User: Which surface of the bacterial iron-sulfur cluster assembly protein CyaY does this 73-residue minibinder cover?

Target: MREMVARDIMTKSESSEGEFNQAAGETLARIEQALEDAELDFETPADGIIEVEFDDGSKLIINRHGVAREIWVAARSGGFHFKPQSTGWVDTRSGEPLYDKLAALIAAQGGVMVRF

Starting binder: MSELEKLKRRVYKKILKAIKYLKKEGDPELYDFAQDHLKYFLKVKGNEESQMEYLKATLIMIDVIVELHKLRQ

Predicted starting complex, target first:
């Protein structure tokens, strides 16, 4: 397998704002669908923000962070950052996949199982 | 002063207030997250629409960060 092909893909992914916006937008749309399927209350108060509200009044926010080119999540347990990788979005600190982490955060905060 | 510049000043002040508050309250996870917002706010650039989108999102995120801390108490 050629090293240049892998390097070219990584370079394009890191440098392309348009590719980030498209990938993040697709990811947010998929998250919205999963929240709808789980019958969770959520709103989109601005472009690139999903605000989930739980029965106890607490919130979880998923945000397209254009400056960092990441997806950021604010939950009761803290803040999390997800960078794009060839395999999907991964936590910048733990390496955990976005959908796994988000499902765990929602379950912990809202007691609801969400499938992505 | 432009709407963009007005919004930048508002966001900056809100981030700094949140950082000071969370430091005083001793919430290391949310304090750290608020500091991340400051770090990237200082790098904001691009066309006006992109900056406005980012800045509006950041106002919402900072309000929620502070609210989440209060609910943990």
């Amino acid at each position: 397998m050629r090293e240049m092909v892998a390097r070219d893909i990584m370079t394009k992914s890191e440098s392309s704002e348009g590719e980030f916006n498209q990938a993040a937008g697709e990811t947010l749309a998929r998250i919205e669908q999963a929240l709808e399927d789980a019958e969770l209350d959520f709103e989109t108060p601005a472009d690139g923000i999903i605000e989930v509200e739980f029965d106890d009044g607490s919130k979880l926010i998923i945000n397209r962070h254009g400056v960092a080119r990441e997806i950021w999540v604010a939950a009761r347990s803290g803040g999390f950052h997800f960078k794009p990788q060839s395999t999907g979005w991964v936590d910048t600190r733990s390496g955990e996949p976005l959908y796994d982490k988000l499902a765990a955060l929602i379950a912990a905060q809202g007691g609801v199982m969400v499938r992505f | 002063m432009s709407e963009l510049e007005k919004l930048k000043r508002r966001v900056y002040k809100k981030i700094l207030k949140a950082i000071k508050y969370l430091k005083k309250e001793g919430d290391p996870e949310l304090y750290d997250f608020a500091q991340d917002h400051l770090k990237y706010f200082l790098k904001v650039k691009g066309n006006e629409e992109s900056q406005m989108e980012y800045l509006k999102a950041t106002l919402i995120m900072i309000d929620v960060i502070v609210e989440l801390h209060k609910l943990r108490q």

Model: Its second and third helices lie across the target's beta sheet and adjoining loops, covering hydrophobic target residues such as I49, I61 and W72, with charged ones around the rim. All structures and binding changes here are computed predictions, not measurements.

User: Is the V44→L + Y54→R + E67→V + R72→M variant a poorer binder than the start?

Model: Yes, it is predicted to be far poorer. Originally, binder V44 and Y54 rest against target V67, and binder R72 hydrogen-bonds to the backbone of target R76. The variant has no reliable placement, so the cause is unclear.

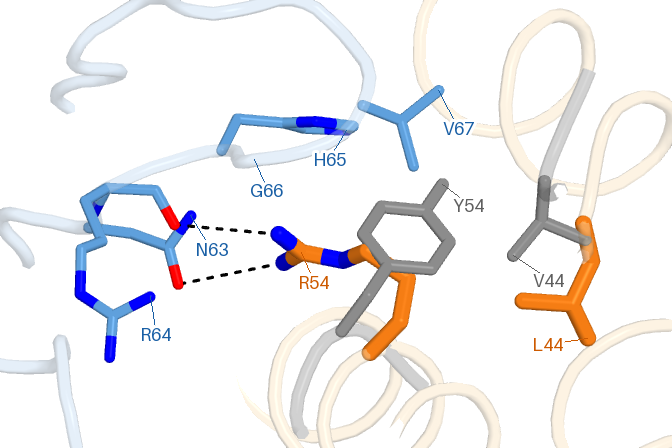
Y54→R and V44→L near target H65 and V67, with old side chains gray, new ones orange and target residues blue. These views use one predicted model apiece and draw its polar contacts as dashes; a bond that most other predictions lack is treated as absent in the text.

User: Before I order K43→R + V44→A + Y54→F + A57→L, does it hurt binding?

Model: Yes, predicted binding suffers greatly. Binder F54 and L57 keep their predecessors' partners, but positions 43 and 44 let go of target V67, and binder I60 leaves target P45. Weaker coverage of both loops may be responsible.

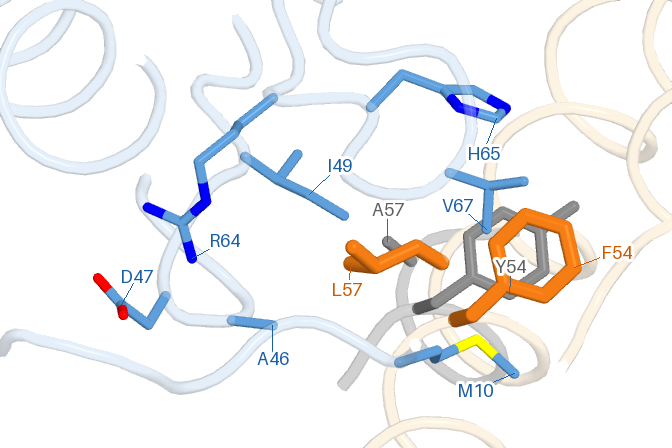
Y54→F and A57→L near target I49, H65 and V67.

User: Is H37→E + S50→Q worth synthesizing for tighter binding?

Model: No, it is expected to bind worse. Binder E37 stays against target W72 and hydrogen-bonds to target H65, while binder Q50 bonds to target E17. However, binder D36 loses its hydrogen bond to target H81, and the new bonds may not repay the cost of shedding water.

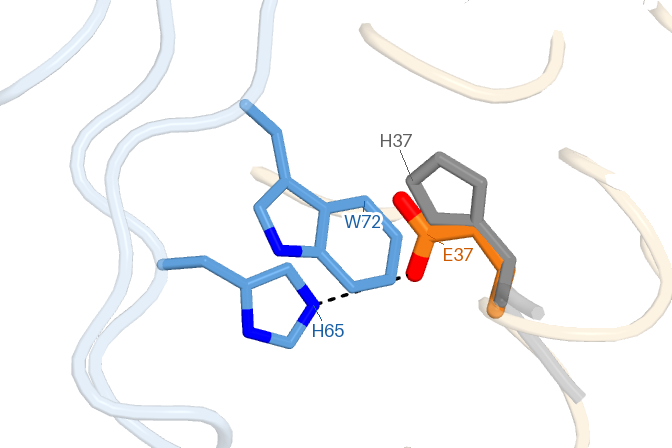
H37→E beside target H65 and W72.

User: Would D36→F + E53→N + Y54→G + I60→K be a gain or a loss?

Model: A large predicted loss, with no dependable bound structure. The substitutions remove the acids paired with target R93 and R64, delete the ring against target H65, and put a charge where binder I60 meets nonpolar target P45 and I49. Any could contribute.

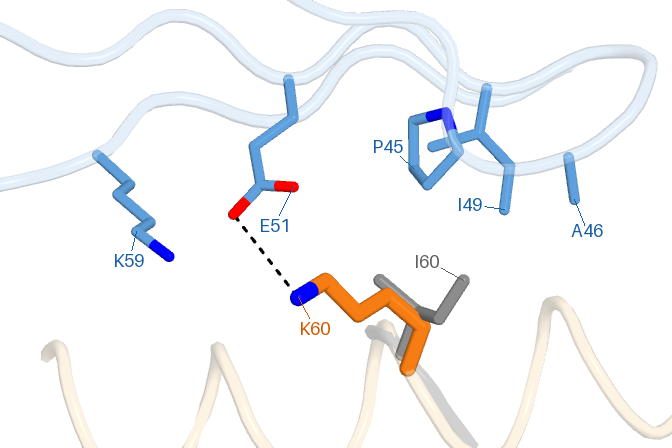
I60→K near target P45 and I49.

User: Does L30→F + L71→Q make a poorer binder?

Model: No, a far better one in the prediction, and it becomes the current lead. Binder position 30 still lies on target G78, and 71 on target S58, so the partners alone do not explain it. Glycine leaves backbone exposed, which may suit a flat ring, and glutamine may suit the polar rim.

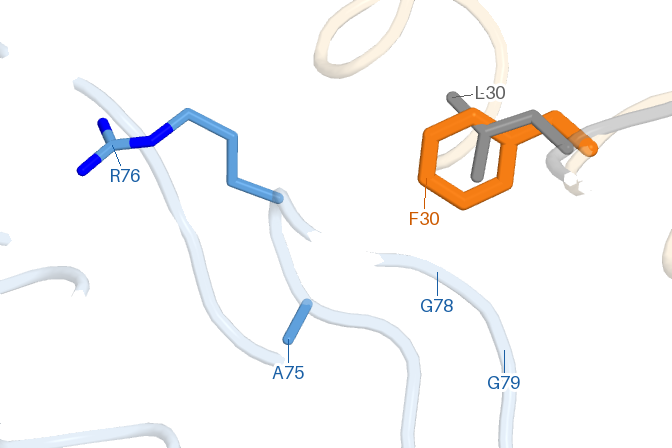
L30→F beside target G78 and G79.

User: Would adding F30→N + A57→E to that lead hurt binding?

Model: Yes, modelled binding suffers badly, and the binder cannot be placed with confidence. Asparagine removes the ring over target G78, while glutamate puts a charge where alanine meets hydrophobic target I49. Both are plausible mismatches.

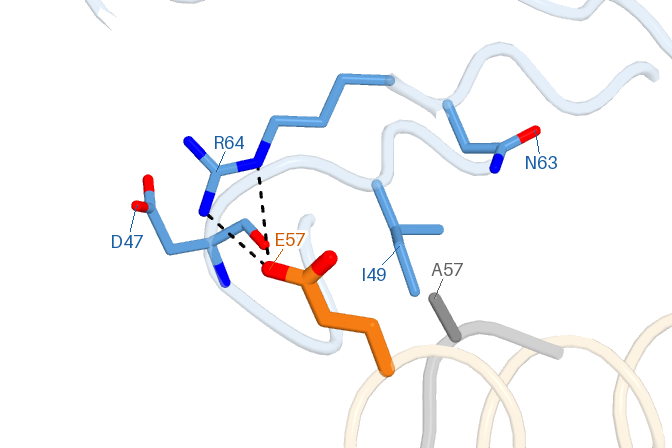
A57→E near target D47 and I49.

User: Is F30→L + E67→A worth making?

Model: No, predicted binding is worse. Leucine still reaches target G78, but binder positions 64 and 67 lose touch with target K59. Binder F33 gains target V73 and binder D36 pairs with target R93, apparently without compensating. This hints that F30 matters, though E67→A clouds the comparison.

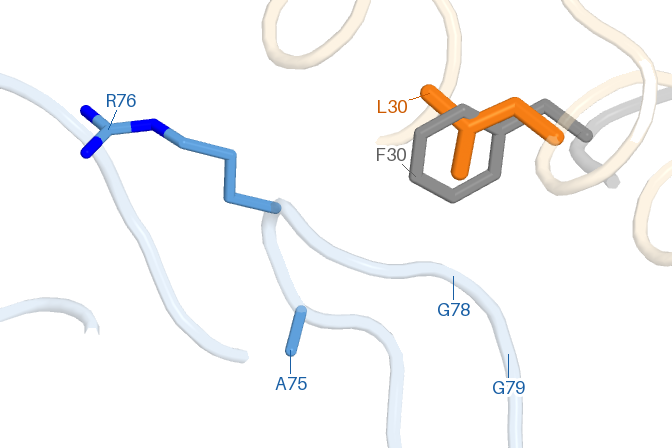
F30→L beside target G78 and G79.

User: Is F30→R + Y54→R + V64→S + R72→M a gain or a loss?

Model: A large computed loss, leaving no trustworthy complex. Arginines replace the rings on target G78 and V67, and serine replaces the valine against target K59 and I61, probably stripping away useful nonpolar surface.

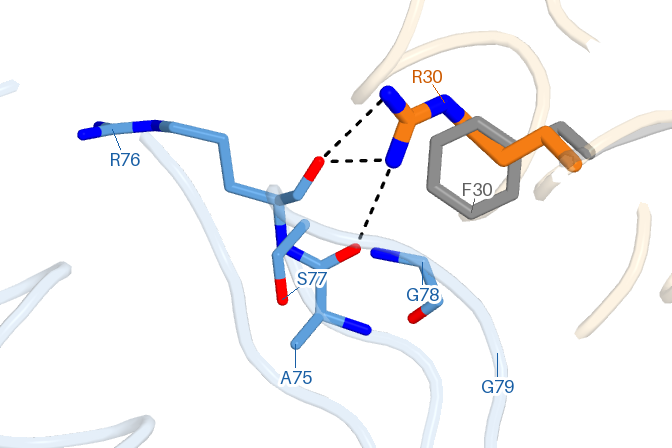
F30→R near target S77 and G78.

User: Is E29→D + A34→L + E53→L + A57→Q poorer than the current lead?

Model: No, it is predicted to bind better and becomes the current lead. Binder L53 gives up a salt bridge to target R64 but rests against target D47, probably relieving repulsion between acids. Binder Q57 keeps the contact with target I49 and hydrogen-bonds to the target's D47 backbone.

Binder D29 retains the bond to the target's G79 backbone while losing target G78 and R93, and binder L34 makes no lasting target contact. No single substitution can take the credit.

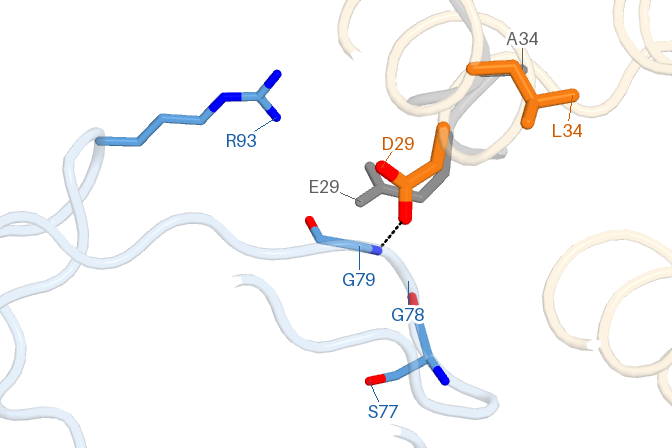
E29→D and A34→L with target G78, G79 and R93.

User: Before M61→Y + I65→M goes on the order sheet, does it hurt?

Model: Yes, predicted binding drops sharply. Tyrosine keeps methionine's partners, target I61 and N63, and adds target A74 and W72, including a backbone hydrogen bond. Binder position 65 still only grazes target A74. Yet binder D36 and R72 lose their hydrogen bonds to target H81 and R76, suggesting that extra central bulk unsettles the edges.

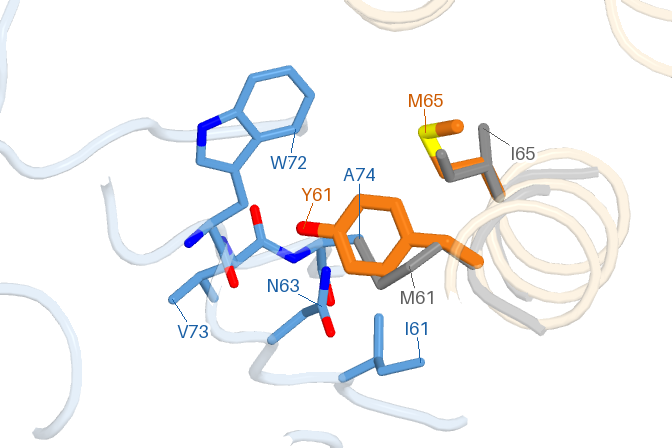
M61→Y and I65→M near target I61, W72 and A74.

User: Is Y54→D + L68→F worth synthesizing?

Model: No, it is expected to bind far worse, with no settled position on the target. Aspartate removes the ring against target H65 and V67, and phenylalanine may crowd the spot where leucine fits among target K59, A74 and A75.

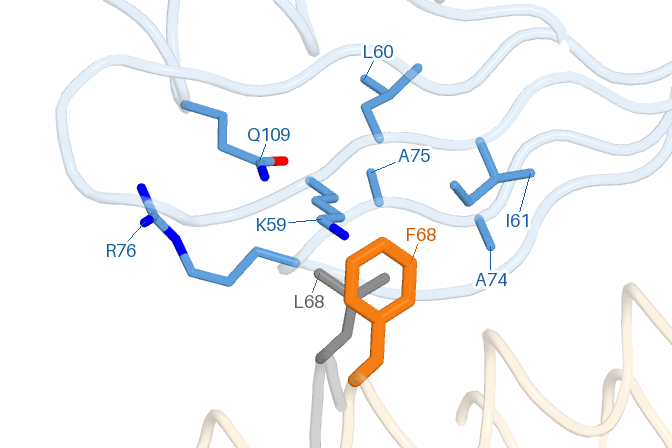
L68→F near target K59, A74 and A75.

User: Would K43→M + S50→K be a gain or a loss?

Model: Neither, by the prediction, so the lead stays. Binder position 43 only brushes target V67 either way. Binder K50 adds a salt bridge to target E17, but such pairs often bring little when water competes for them.

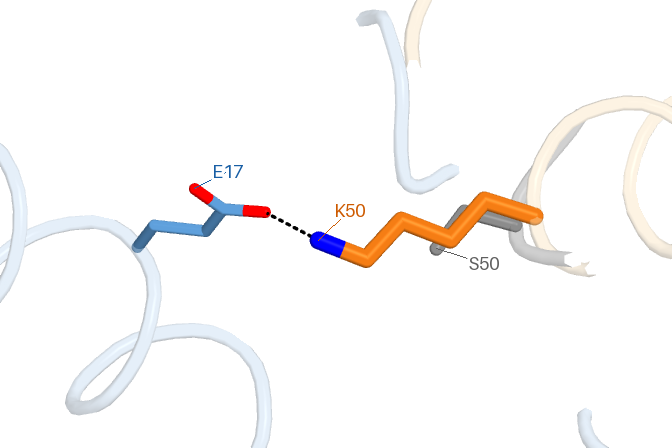
S50→K beside target E17.

User: Is F30→L + H37→F + Y54→M + V64→D a poorer binder?

Model: Yes, far poorer as modelled, and its placement is uncertain. Aspartate where valine touches target I61 could bury an unpaired charge, though the side chains facing target G78, W72 and V67 change too.

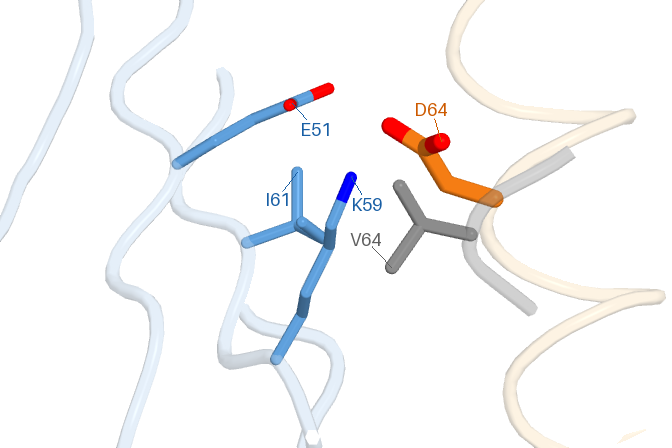
V64→D near target E51, K59 and I61.

User: Does D29→H + F30→Q + V64→W + L68→P hurt binding?

Model: Yes, severely in the prediction, which yields no convincing complex. The binder residues meeting target G78 and G79 are replaced, tryptophan may be too large against target I61, and proline probably distorts the helix over target A74 and A75.

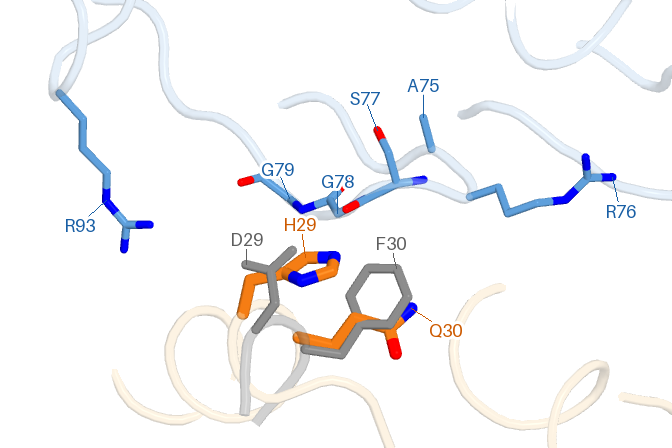
D29→H and F30→Q near target G78 and G79, with the variant laid onto the earlier design's pose.

User: Is D29→E + Y54→Q + M61→Q + R72→K worth making for tighter binding?

Model: Probably not, since predicted binding looks unchanged, and the lead stays. Binder E29 regains target G78 and the salt bridge to target R93, and binder Q61 keeps methionine's partners. Meanwhile, binder Q54 only skims target V67, binder K72 loses the bond to the target's R76 backbone, and binder L68 leaves target K59. Gains and losses may cancel.

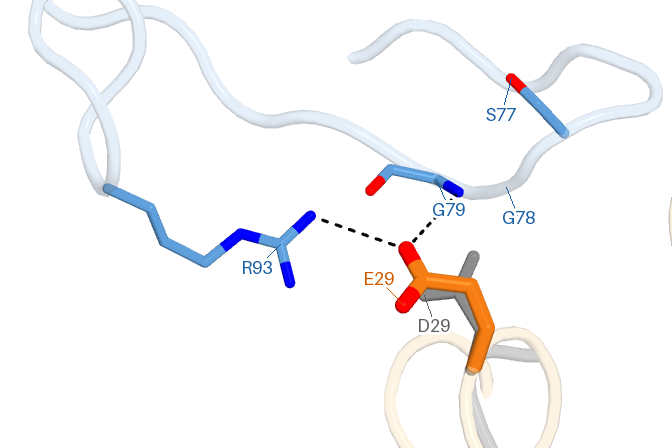
D29→E near target G78, G79 and R93.

User: Would D29→N + F33→Y + I60→P + V64→I be a gain or a loss?

Model: A large predicted loss, without a credible bound arrangement. Proline may disrupt the helix where isoleucine covers target P45 and I49. Tyrosine also brings a hydroxyl to binder F33's site among target W72, A74, G79 and H81, where it may not fit.

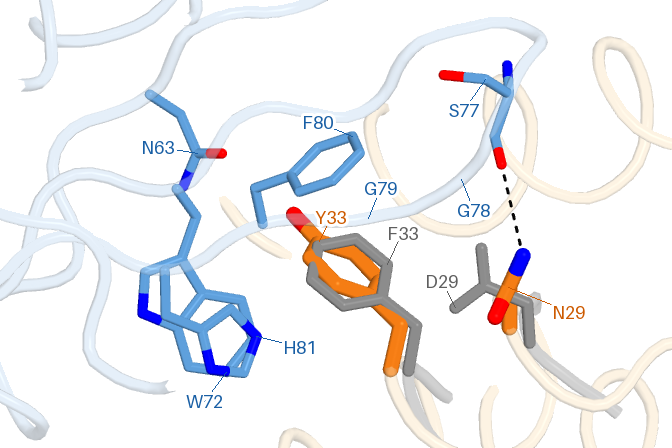
F33→Y and D29→N near target W72, G79 and H81.

User: Is L42→N + S50→K a poorer binder?

Model: No, it is computed to be equivalent, and the lead stays. Binder position 42 has no stable target contact before or after. Binder K50 again pairs with target E17 without evident benefit.

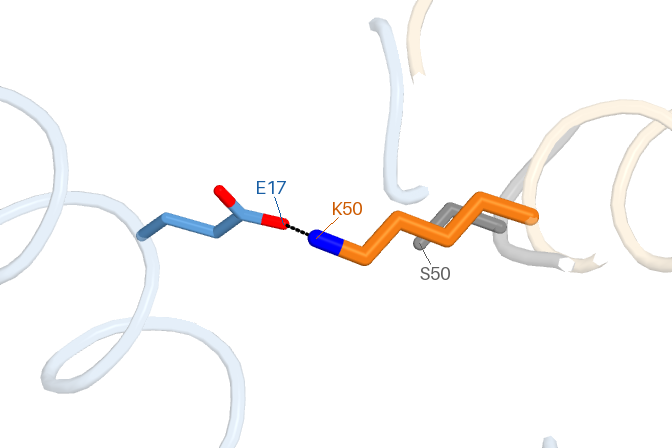
S50→K with target E17.

User: Before I order D29→S + F30→L + L53→F + I65→M, does it hurt?

Model: Yes, predicted binding suffers greatly. Binder S29 loses the hydrogen bond to target G79, and binder L30 no longer holds target G78. Binder F53 touches target R64 as well as D47, while binder M65 stays marginal. Release of the target's glycine stretch is a plausible cause.

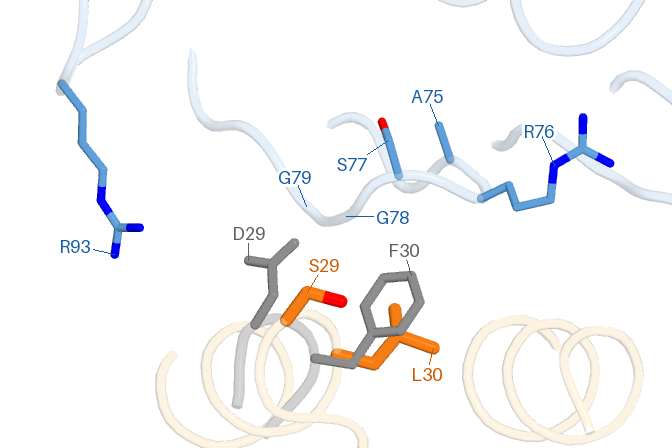
D29→S and F30→L near target S77, G78 and G79.

User: Which design is best overall?

Model: The lead from the ninth step, predicted to bind far better than the start. It carries L30→F + L71→Q and E29→D + A34→L + E53→L + A57→Q.

Final binder: MSELEKLKRRVYKKILKAIKYLKKEGDPDFYDFLQDHLKYFLKVKGNEESQMLYLKQTLIMIDVIVELHKQRQ

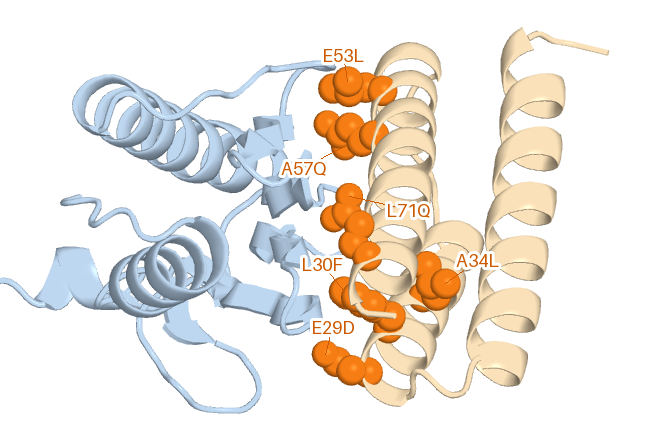
The final complex, with the target pale blue, the binder pale orange and side chains that differ from the start as orange spheres.

User: What does this target want from a binder?

Model: Every step combines substitutions, so individual preferences are inferences. On the binder's second helix, the predictions favor an acid at 29 bonding to the target's G79 backbone and phenylalanine at 30 over target G78. Binder F33, H37 and Y40 set rings around target W72, and binder D36 hydrogen-bonds to target H81.

On the third helix, they favor uncharged L53 and Q57 beside target D47, with aliphatic I60, V64 and L68 over target I49, I61 and A74. Polar binder Q71 and R72 bond to the target backbone at G57 and R76. Binder Y54 and M61 tolerate glutamine in one combination.

The predictions argue against charges facing hydrophobic patches, prolines in the third helix and bulkier rings at binder positions 61, 64 or 68. An added salt bridge to target E17 shows no predicted benefit.